Side-chain replacements in a minibinder against a phage tail assembly chaperone

The binder covers a mixed surface on its target, a phage tail assembly chaperone family protein (TAC) from Burkholderiales. Helices present largely nonpolar side chains, with a polar loop beside them and a strand at the edge.

Target sequence: MTMDLKELQAQGGFVDDKPVKESVTWTRGDGEKISFDVHVVRQPFGVVDEVLKTTDGRSQSARMISNCIRLGKEGKDRLTYEQAFVLDPTLAFSLIAAINRVNAKKSTPPTSSGVS

Starting minibinder, 63 residues: GMTLKELREKLRSMEPEELLKFYPEAEQIIAKRAKKESLEDAQDAIYELQNMAADIYKKIQEQ

In silico complex, binder last:
């Protein structure tokens, strides 16, 4: 198979920045469980590479939350790095788990370009 | 310094409370090694670290 840029695009080789709705359940310090939806944005290679190489004292995990999580009904509410850094740890890791679930799902190549 | 393989073995041997306290240091080790080892290995290490921490907090929530 000869892979060119058109075929790479058709095969889903570039990250789709369409947010993915994902459910999160967080147990507060008082034991109350809160369930809500977030919108998760997949990150392109260049961003993932830069975050993995964070050596300026910042948290990789907090950067990941700030980059990937969108709050609010329409997914327009983004945490800053500083906000992500001071999250309750239980909430922060629930959000990280949501990001990882979305990233583990395979992106289906755009079938409309190949079938429809 | 510690390689990503050595880090992952250390993480797997840690008690849950120790792992959560070590988490920030583990991230720093991964970041430093990502410049010297493959990006894929660094991604695998951070995924494992994150999943272990998430599982610990999930189990705490269920107790």
């Amino acid at each position: 198979m000869t892979m060119d840029l058109k075929e790479l695009q058709a095969q889903g080789g570039f990250v789709d920045d369409k947010p993915v709705k994902e459910s999160v359940t967080w147990t507060r310090g008082d034991g109350e469980k809160i369930s809500f939806d977030v919108h998760v944005v997949r990150q392109p290679f260049g961003v993932v590479d830069e975050v993995l190489k964070t050596t300026d004292g910042r948290s990789q995990s907090a950067r990941m939350i700030s980059n990937c999580i969108r709050l609010g009904k329409e997914g327009k509410d983004r945490l800053t790095y500083e906000q992500a850094f001071v999250l309750d740890p239980t909430l922060a890791f629930s959000l990280i788990a949501a990001i990882n679930r979305v990233n583990a799902k395979k992106s289906t190549p755009p079938t409309s370009s190949g079938v429809s | 310094g510690m390689t990503l393989k050595e880090l992952r073995e250390k993480l797997r041997s840690m008690e849950p409370e120790e792992l959560l306290k070590f988490y920030p240091e583990a991230e720093q080790i991964i970041a430093k090694r990502a410049k010297k080892e493959s990006l894929e290995d660094a991604q695998d290490a951070i995924y494992e670290l994150q999943n272990m921490a998430a599982d610990i907090y999930k189990k705490i929530q269920e107790q």

All structures and outcomes here are computed predictions, untested by experiment.

The binder's second helix follows the target from Lys53 through the loop to Ser61. Its third helix runs from the target's Phe45 and Leu52 across Phe93 to Thr27. Each variant is made from, and compared with, the best design so far, the incumbent.

1. Ile30 to Tyr, in the binder's second helix, comes out behind in the prediction. Isoleucine only grazes the target's Leu52 and Gln60, and tyrosine grazes Leu52 alone, so the larger ring adds no packing. Binder Gln28 gains a hydrogen bond to the backbone of target Arg58, but the starting design stays.

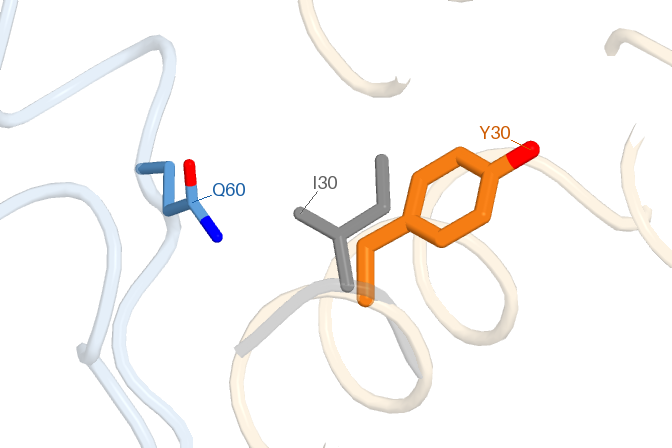
Ile30 to Tyr near target Gln60, with the old side chain gray, the new one orange and the target's residues blue. Only one of the repeated predictions is pictured each time, with dashes for its possible hydrogen bonds; a bond that most other predictions lack is treated as absent in the text.

2. Ala42 to Met, in the third helix, scores about level with the incumbent and is not kept. Methionine turns a glancing contact with target Leu52 into real packing, and binder Ala34 meets target Lys53. Losses may offset this: binder Ala31 leaves target Thr54, and binder Lys35 releases Lys53 and Thr55.

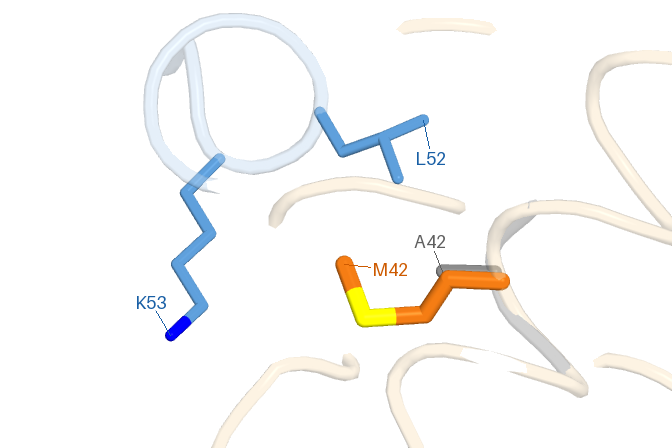
Ala42 to Met, with target Leu52 and Lys53.

3. Ala31 to Ser with Tyr57 to Arg scores far below the incumbent. Alanine sits against the target's Lys53 and Thr54, while tyrosine covers Pro89, Thr90 and Phe93. The variant cannot be placed reliably on the target, so its contacts are unknown, and neither replacement can be blamed alone.

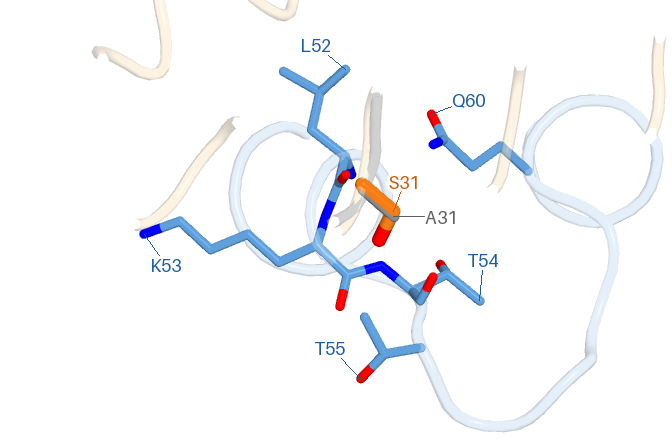
Ala31 to Ser, laid onto the earlier design's pose, with target Leu52, Lys53, Thr54, Thr55 and Gln60.

4. With Ala54 to Val, in the third helix, predicted affinity rises. Alanine hardly reaches the target's Phe93 and Ala97, whereas valine rests against both, probably filling a small hydrophobic gap. Binder Gln61 also gains a hydrogen bond to the backbone of target Thr27. This variant becomes the incumbent.

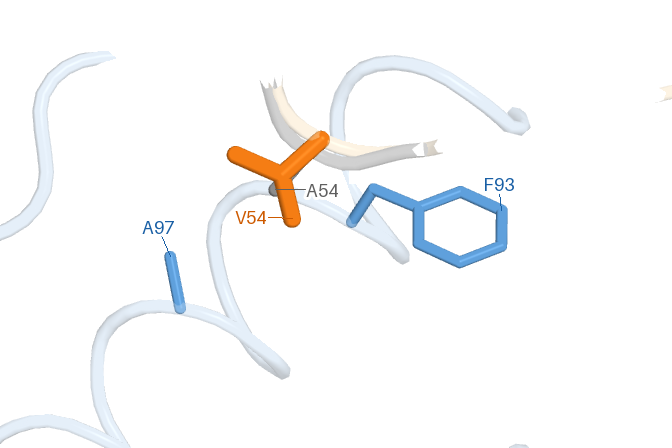
Ala54 to Val, with target Phe93 and Ala97.

5. Gln28 to Lys, in the second helix, leaves predicted affinity essentially unchanged. Neither side chain makes a lasting contact with the target here, which may be why the added charge matters little. Binder Gln50 loses its packing against target Met64, and the incumbent stands.

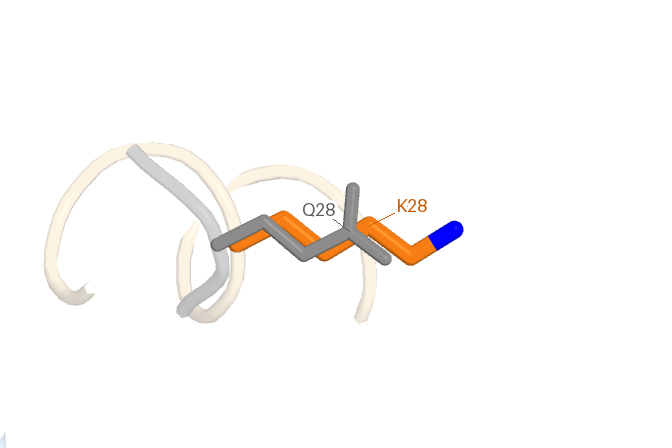
Gln28 to Lys, with no target residue close enough to draw.

6. Ala31 to Gln with Tyr47 to Gln comes out far behind in the prediction. Residue 31 trades the target's Lys53 and Thr54 for Gln60, while residue 47 keeps only a trace of its contact with target Asn100. The hydrogen bond from binder Lys35 to target Thr55 also goes. Either replacement could be responsible.

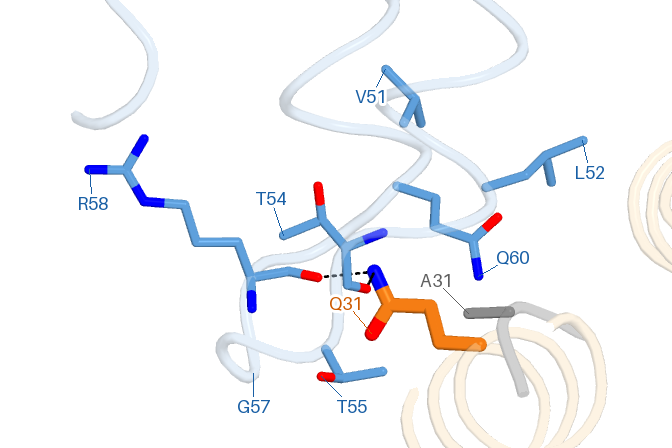
Ala31 to Gln, with target residues including Leu52, Thr54, Thr55 and Gln60.

7. Val54 to Leu scores far below the incumbent. Leucine keeps the target's Phe93 but loses Ala97, and binder Gln50 comes off target Met64. Since valine outperforms both alanine and leucine, the site seems to select for shape, suiting a short side chain that branches near the backbone.

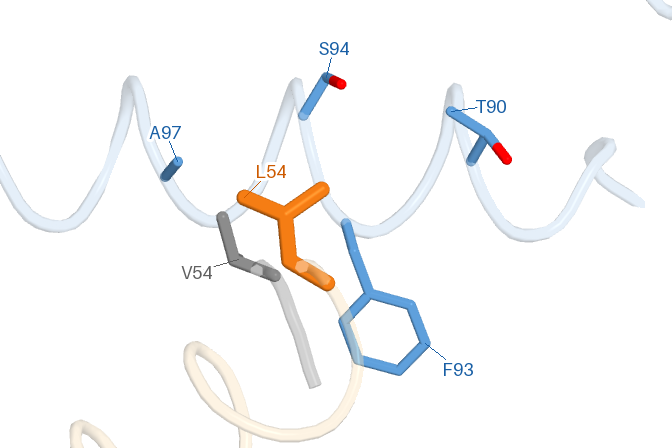
Val54 to Leu, with target Thr90, Phe93, Ser94 and Ala97.

8. With Gln43 to Leu and Val54 to Ala, both in the third helix, predicted affinity falls steeply. Leucine lies against target Leu52 as glutamine does, and binder Ala34 picks up target Lys53, but residue 54 loses Ala97. Giving up valine plausibly contributes, though this comparison does not separate the replacements.

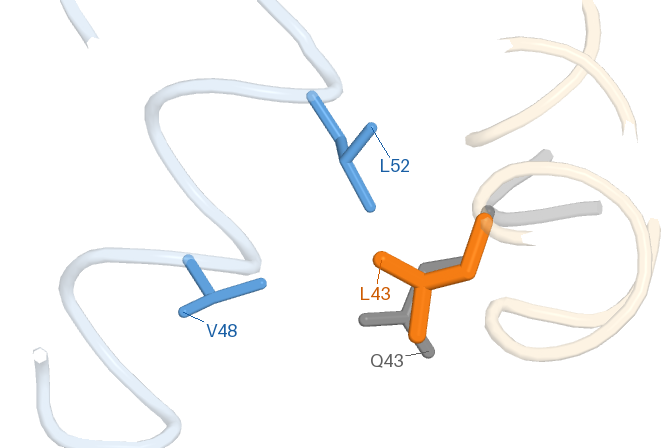
Gln43 to Leu, with target Val48 and Leu52.

9. Ile46 to Tyr, in the third helix, scores below the incumbent. Tyrosine retains the target's Leu52, reaches Gln60 and hydrogen-bonds to the side chain and backbone of Ser61, while binder Lys35 slips off target Lys53. The contacts look richer and do not readily explain the result.

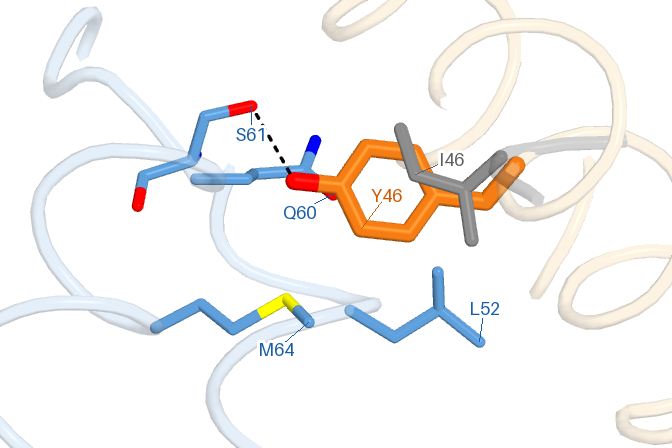
Ile46 to Tyr, with target Leu52, Gln60, Ser61 and Met64.

10. Glu27 to Asp with Ala53 to Arg finishes far behind in the prediction. In the incumbent, glutamate hydrogen-bonds to the target's Ser59, Gln60 and Ser61, and alanine lies against Phe93. No dependable arrangement emerges for the variant. Aspartate may be too short for that network, arginine too bulky beside the ring, or both.

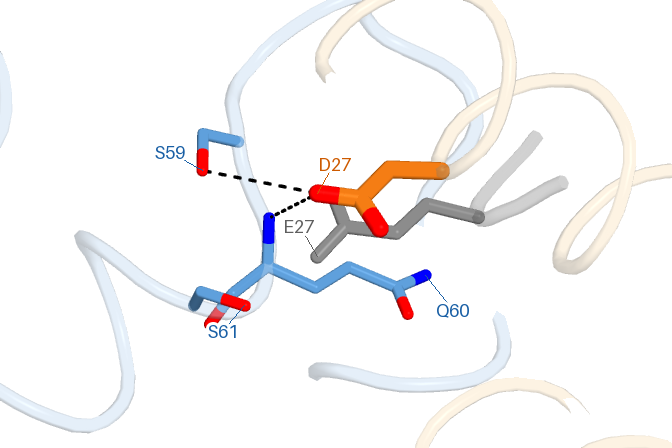
Glu27 to Asp, with target Ser59, Gln60 and Ser61.

11. Ile30 to Tyr, now paired with Ala42 to Tyr, scores far below the incumbent. Both original residues brush target Leu52, yet neither ring finds a stable contact, and binder Gln50 loses target Met64. The added bulk might disturb how the binder's own helices fit together.

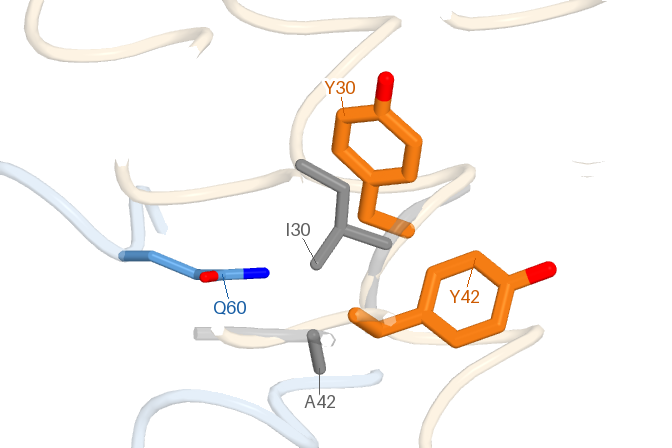
Ala42 to Tyr and Ile30 to Tyr, with target Gln60.

12. With Ala31 to Thr and Ile46 to Val, predicted affinity falls. Threonine leaves the target's Thr54 but packs against Leu52, Lys53 and Thr55, hydrogen-bonding to Gln60 and the Leu52 backbone. Valine keeps isoleucine's contact with Leu52. Binder Lys35 loses its bond to target Thr55; that loss, or valine's smaller nonpolar surface, may outweigh the gains.

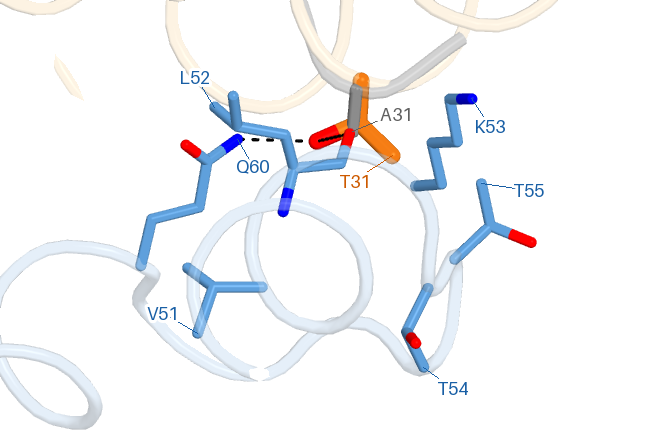
Ala31 to Thr, with target Val51 through Thr55 and Gln60.

13. Tyr57 to Glu, late in the third helix, comes out behind in the prediction. Glutamate still touches the target's Pro89 and Phe93, and exchanges packing against Thr90 for a hydrogen bond. A broad aromatic face probably covers this mostly nonpolar patch better than a carboxylate, which is costly to strip of water.

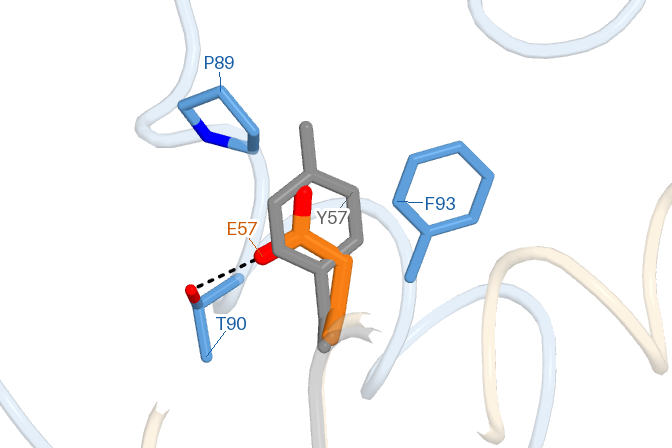
Tyr57 to Glu, with target Pro89, Thr90 and Phe93.

14. Tyr23 to Trp with Ile30 to Thr, both in the second helix, scores far below the incumbent. Tyrosine hydrogen-bonds to the target's Ser61 and leans on Phe93, while isoleucine is peripheral. The variant's placement is too uncertain to read contacts from. Tryptophan lacks the hydroxyl and threonine favors helices less, so either could matter.

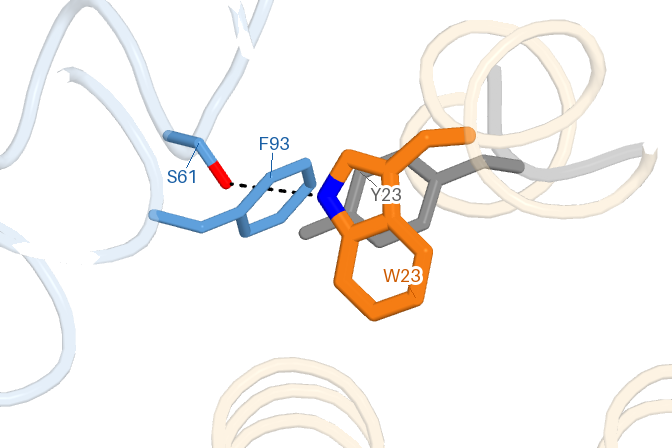
Tyr23 to Trp, with target Ser61 and Phe93.

15. With Tyr23 to Glu, predicted affinity falls sharply. Contact with target Phe93 survives, but the hydrogen bond to Ser61 disappears, and binder Ala31 leaves target Lys53. This single replacement suggests that the position benefits from tyrosine's combination of a nonpolar ring and a far-reaching hydroxyl.

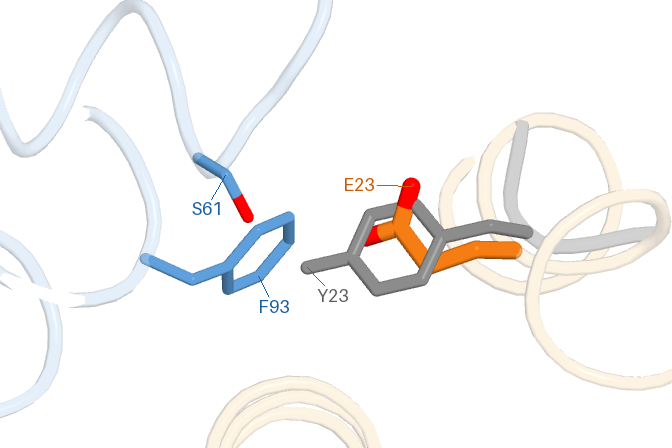
Tyr23 to Glu, with target Ser61 and Phe93.

16. Gln43 to Leu with Ile46 to Leu comes out ahead in the prediction. Both keep the target's Leu52, with residue 43 adding Val48 and residue 46 adding Gln60. Target Ser61 gains packing from binder Tyr23 and a hydrogen bond from binder Gln50. Meanwhile the binder loses Glu27's backbone bond to Gln60, Ala31's packing against Lys53 and Lys35's bond to Thr55. Better nonpolar coverage around Leu52 may explain the gain, but the credit belongs to the pair, and both are carried forward.

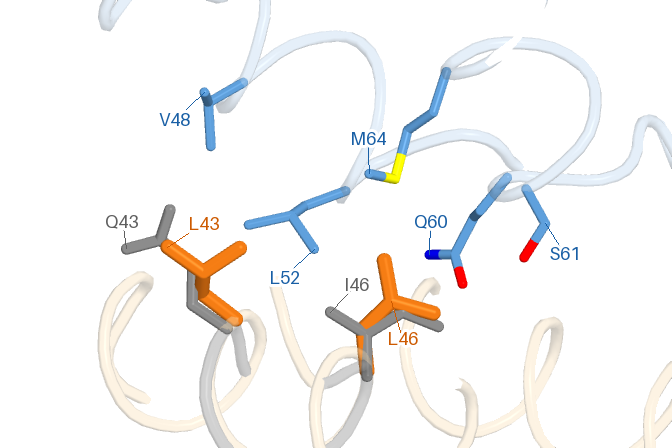
Ile46 to Leu and Gln43 to Leu, with target Val48, Leu52, Gln60, Ser61 and Met64.

17. Lys35 to His, in the second helix, with Ser38 to Pro, in the following loop, scores above the incumbent. Lysine by now only skims the target's Lys53 and Thr55, whereas histidine packs against Lys53 and hydrogen-bonds to its backbone. Proline, like serine, has no persistent target contact, but may stiffen the turn. Binder Gln28 gains a bond to the backbone of target Gly57 and binder Ala34 meets Lys53, while binder Ala42 loses Leu52. Both replacements are kept, their separate contributions unresolved.

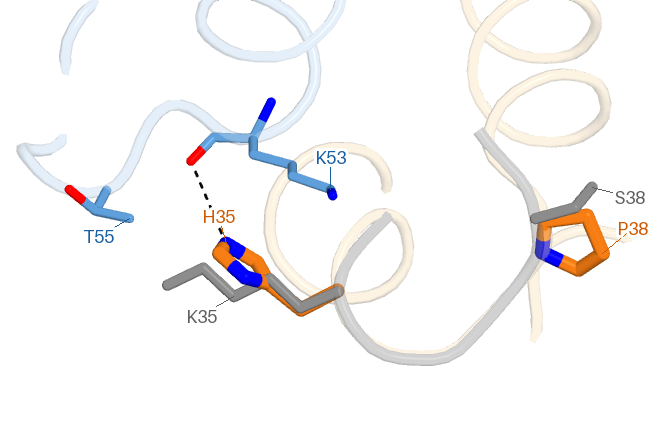
Lys35 to His and Ser38 to Pro, with target Lys53 and Thr55.

This last variant is the best overall, carrying Lys35 to His, Ser38 to Pro, Gln43 to Leu, Ile46 to Leu and Ala54 to Val. It comes out far ahead of the start in the prediction, with a confidently modelled interface.

Final sequence: GMTLKELREKLRSMEPEELLKFYPEAEQIIAKRAHKEPLEDALDALYELQNMAVDIYKKIQEQ

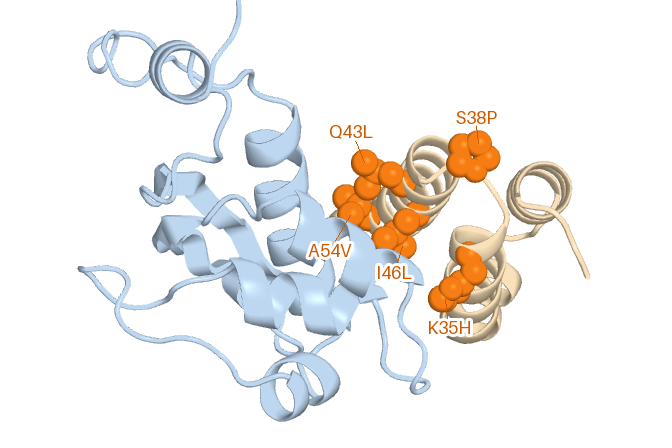
The whole final complex, with the target pale blue, the binder pale orange and side chains that differ from the start as orange spheres.

The predictions favor a binder that offers hydrogen bonds along the target's loop and closely fitted nonpolar side chains along its helices. On the polar side, binder Glu27 engages target Ser59 through Ser61, binder Tyr23 bridges Ser61 and Phe93, and binder Gln28 and His35 bond to the target's backbone. On the nonpolar side, binder leucines 39, 43 and 46 gather around target Leu52, while the binder's small Ala53, compact Val54 and aromatic Tyr57 surround Phe93. Between these clusters, binder Gln50 links the target's Ser61 and Asn100.

The predictions disfavor glutamate in place of binder Tyr23 or Tyr57, leucine at position 54, and tyrosine at 30 or 46. Enlarging binder Ala31 or Ala53, shortening Glu27 and replacing Tyr47 also look unpromising, although these appear only in paired replacements. Throughout, a side chain's fit seems to matter more to predicted affinity than simply adding contacts.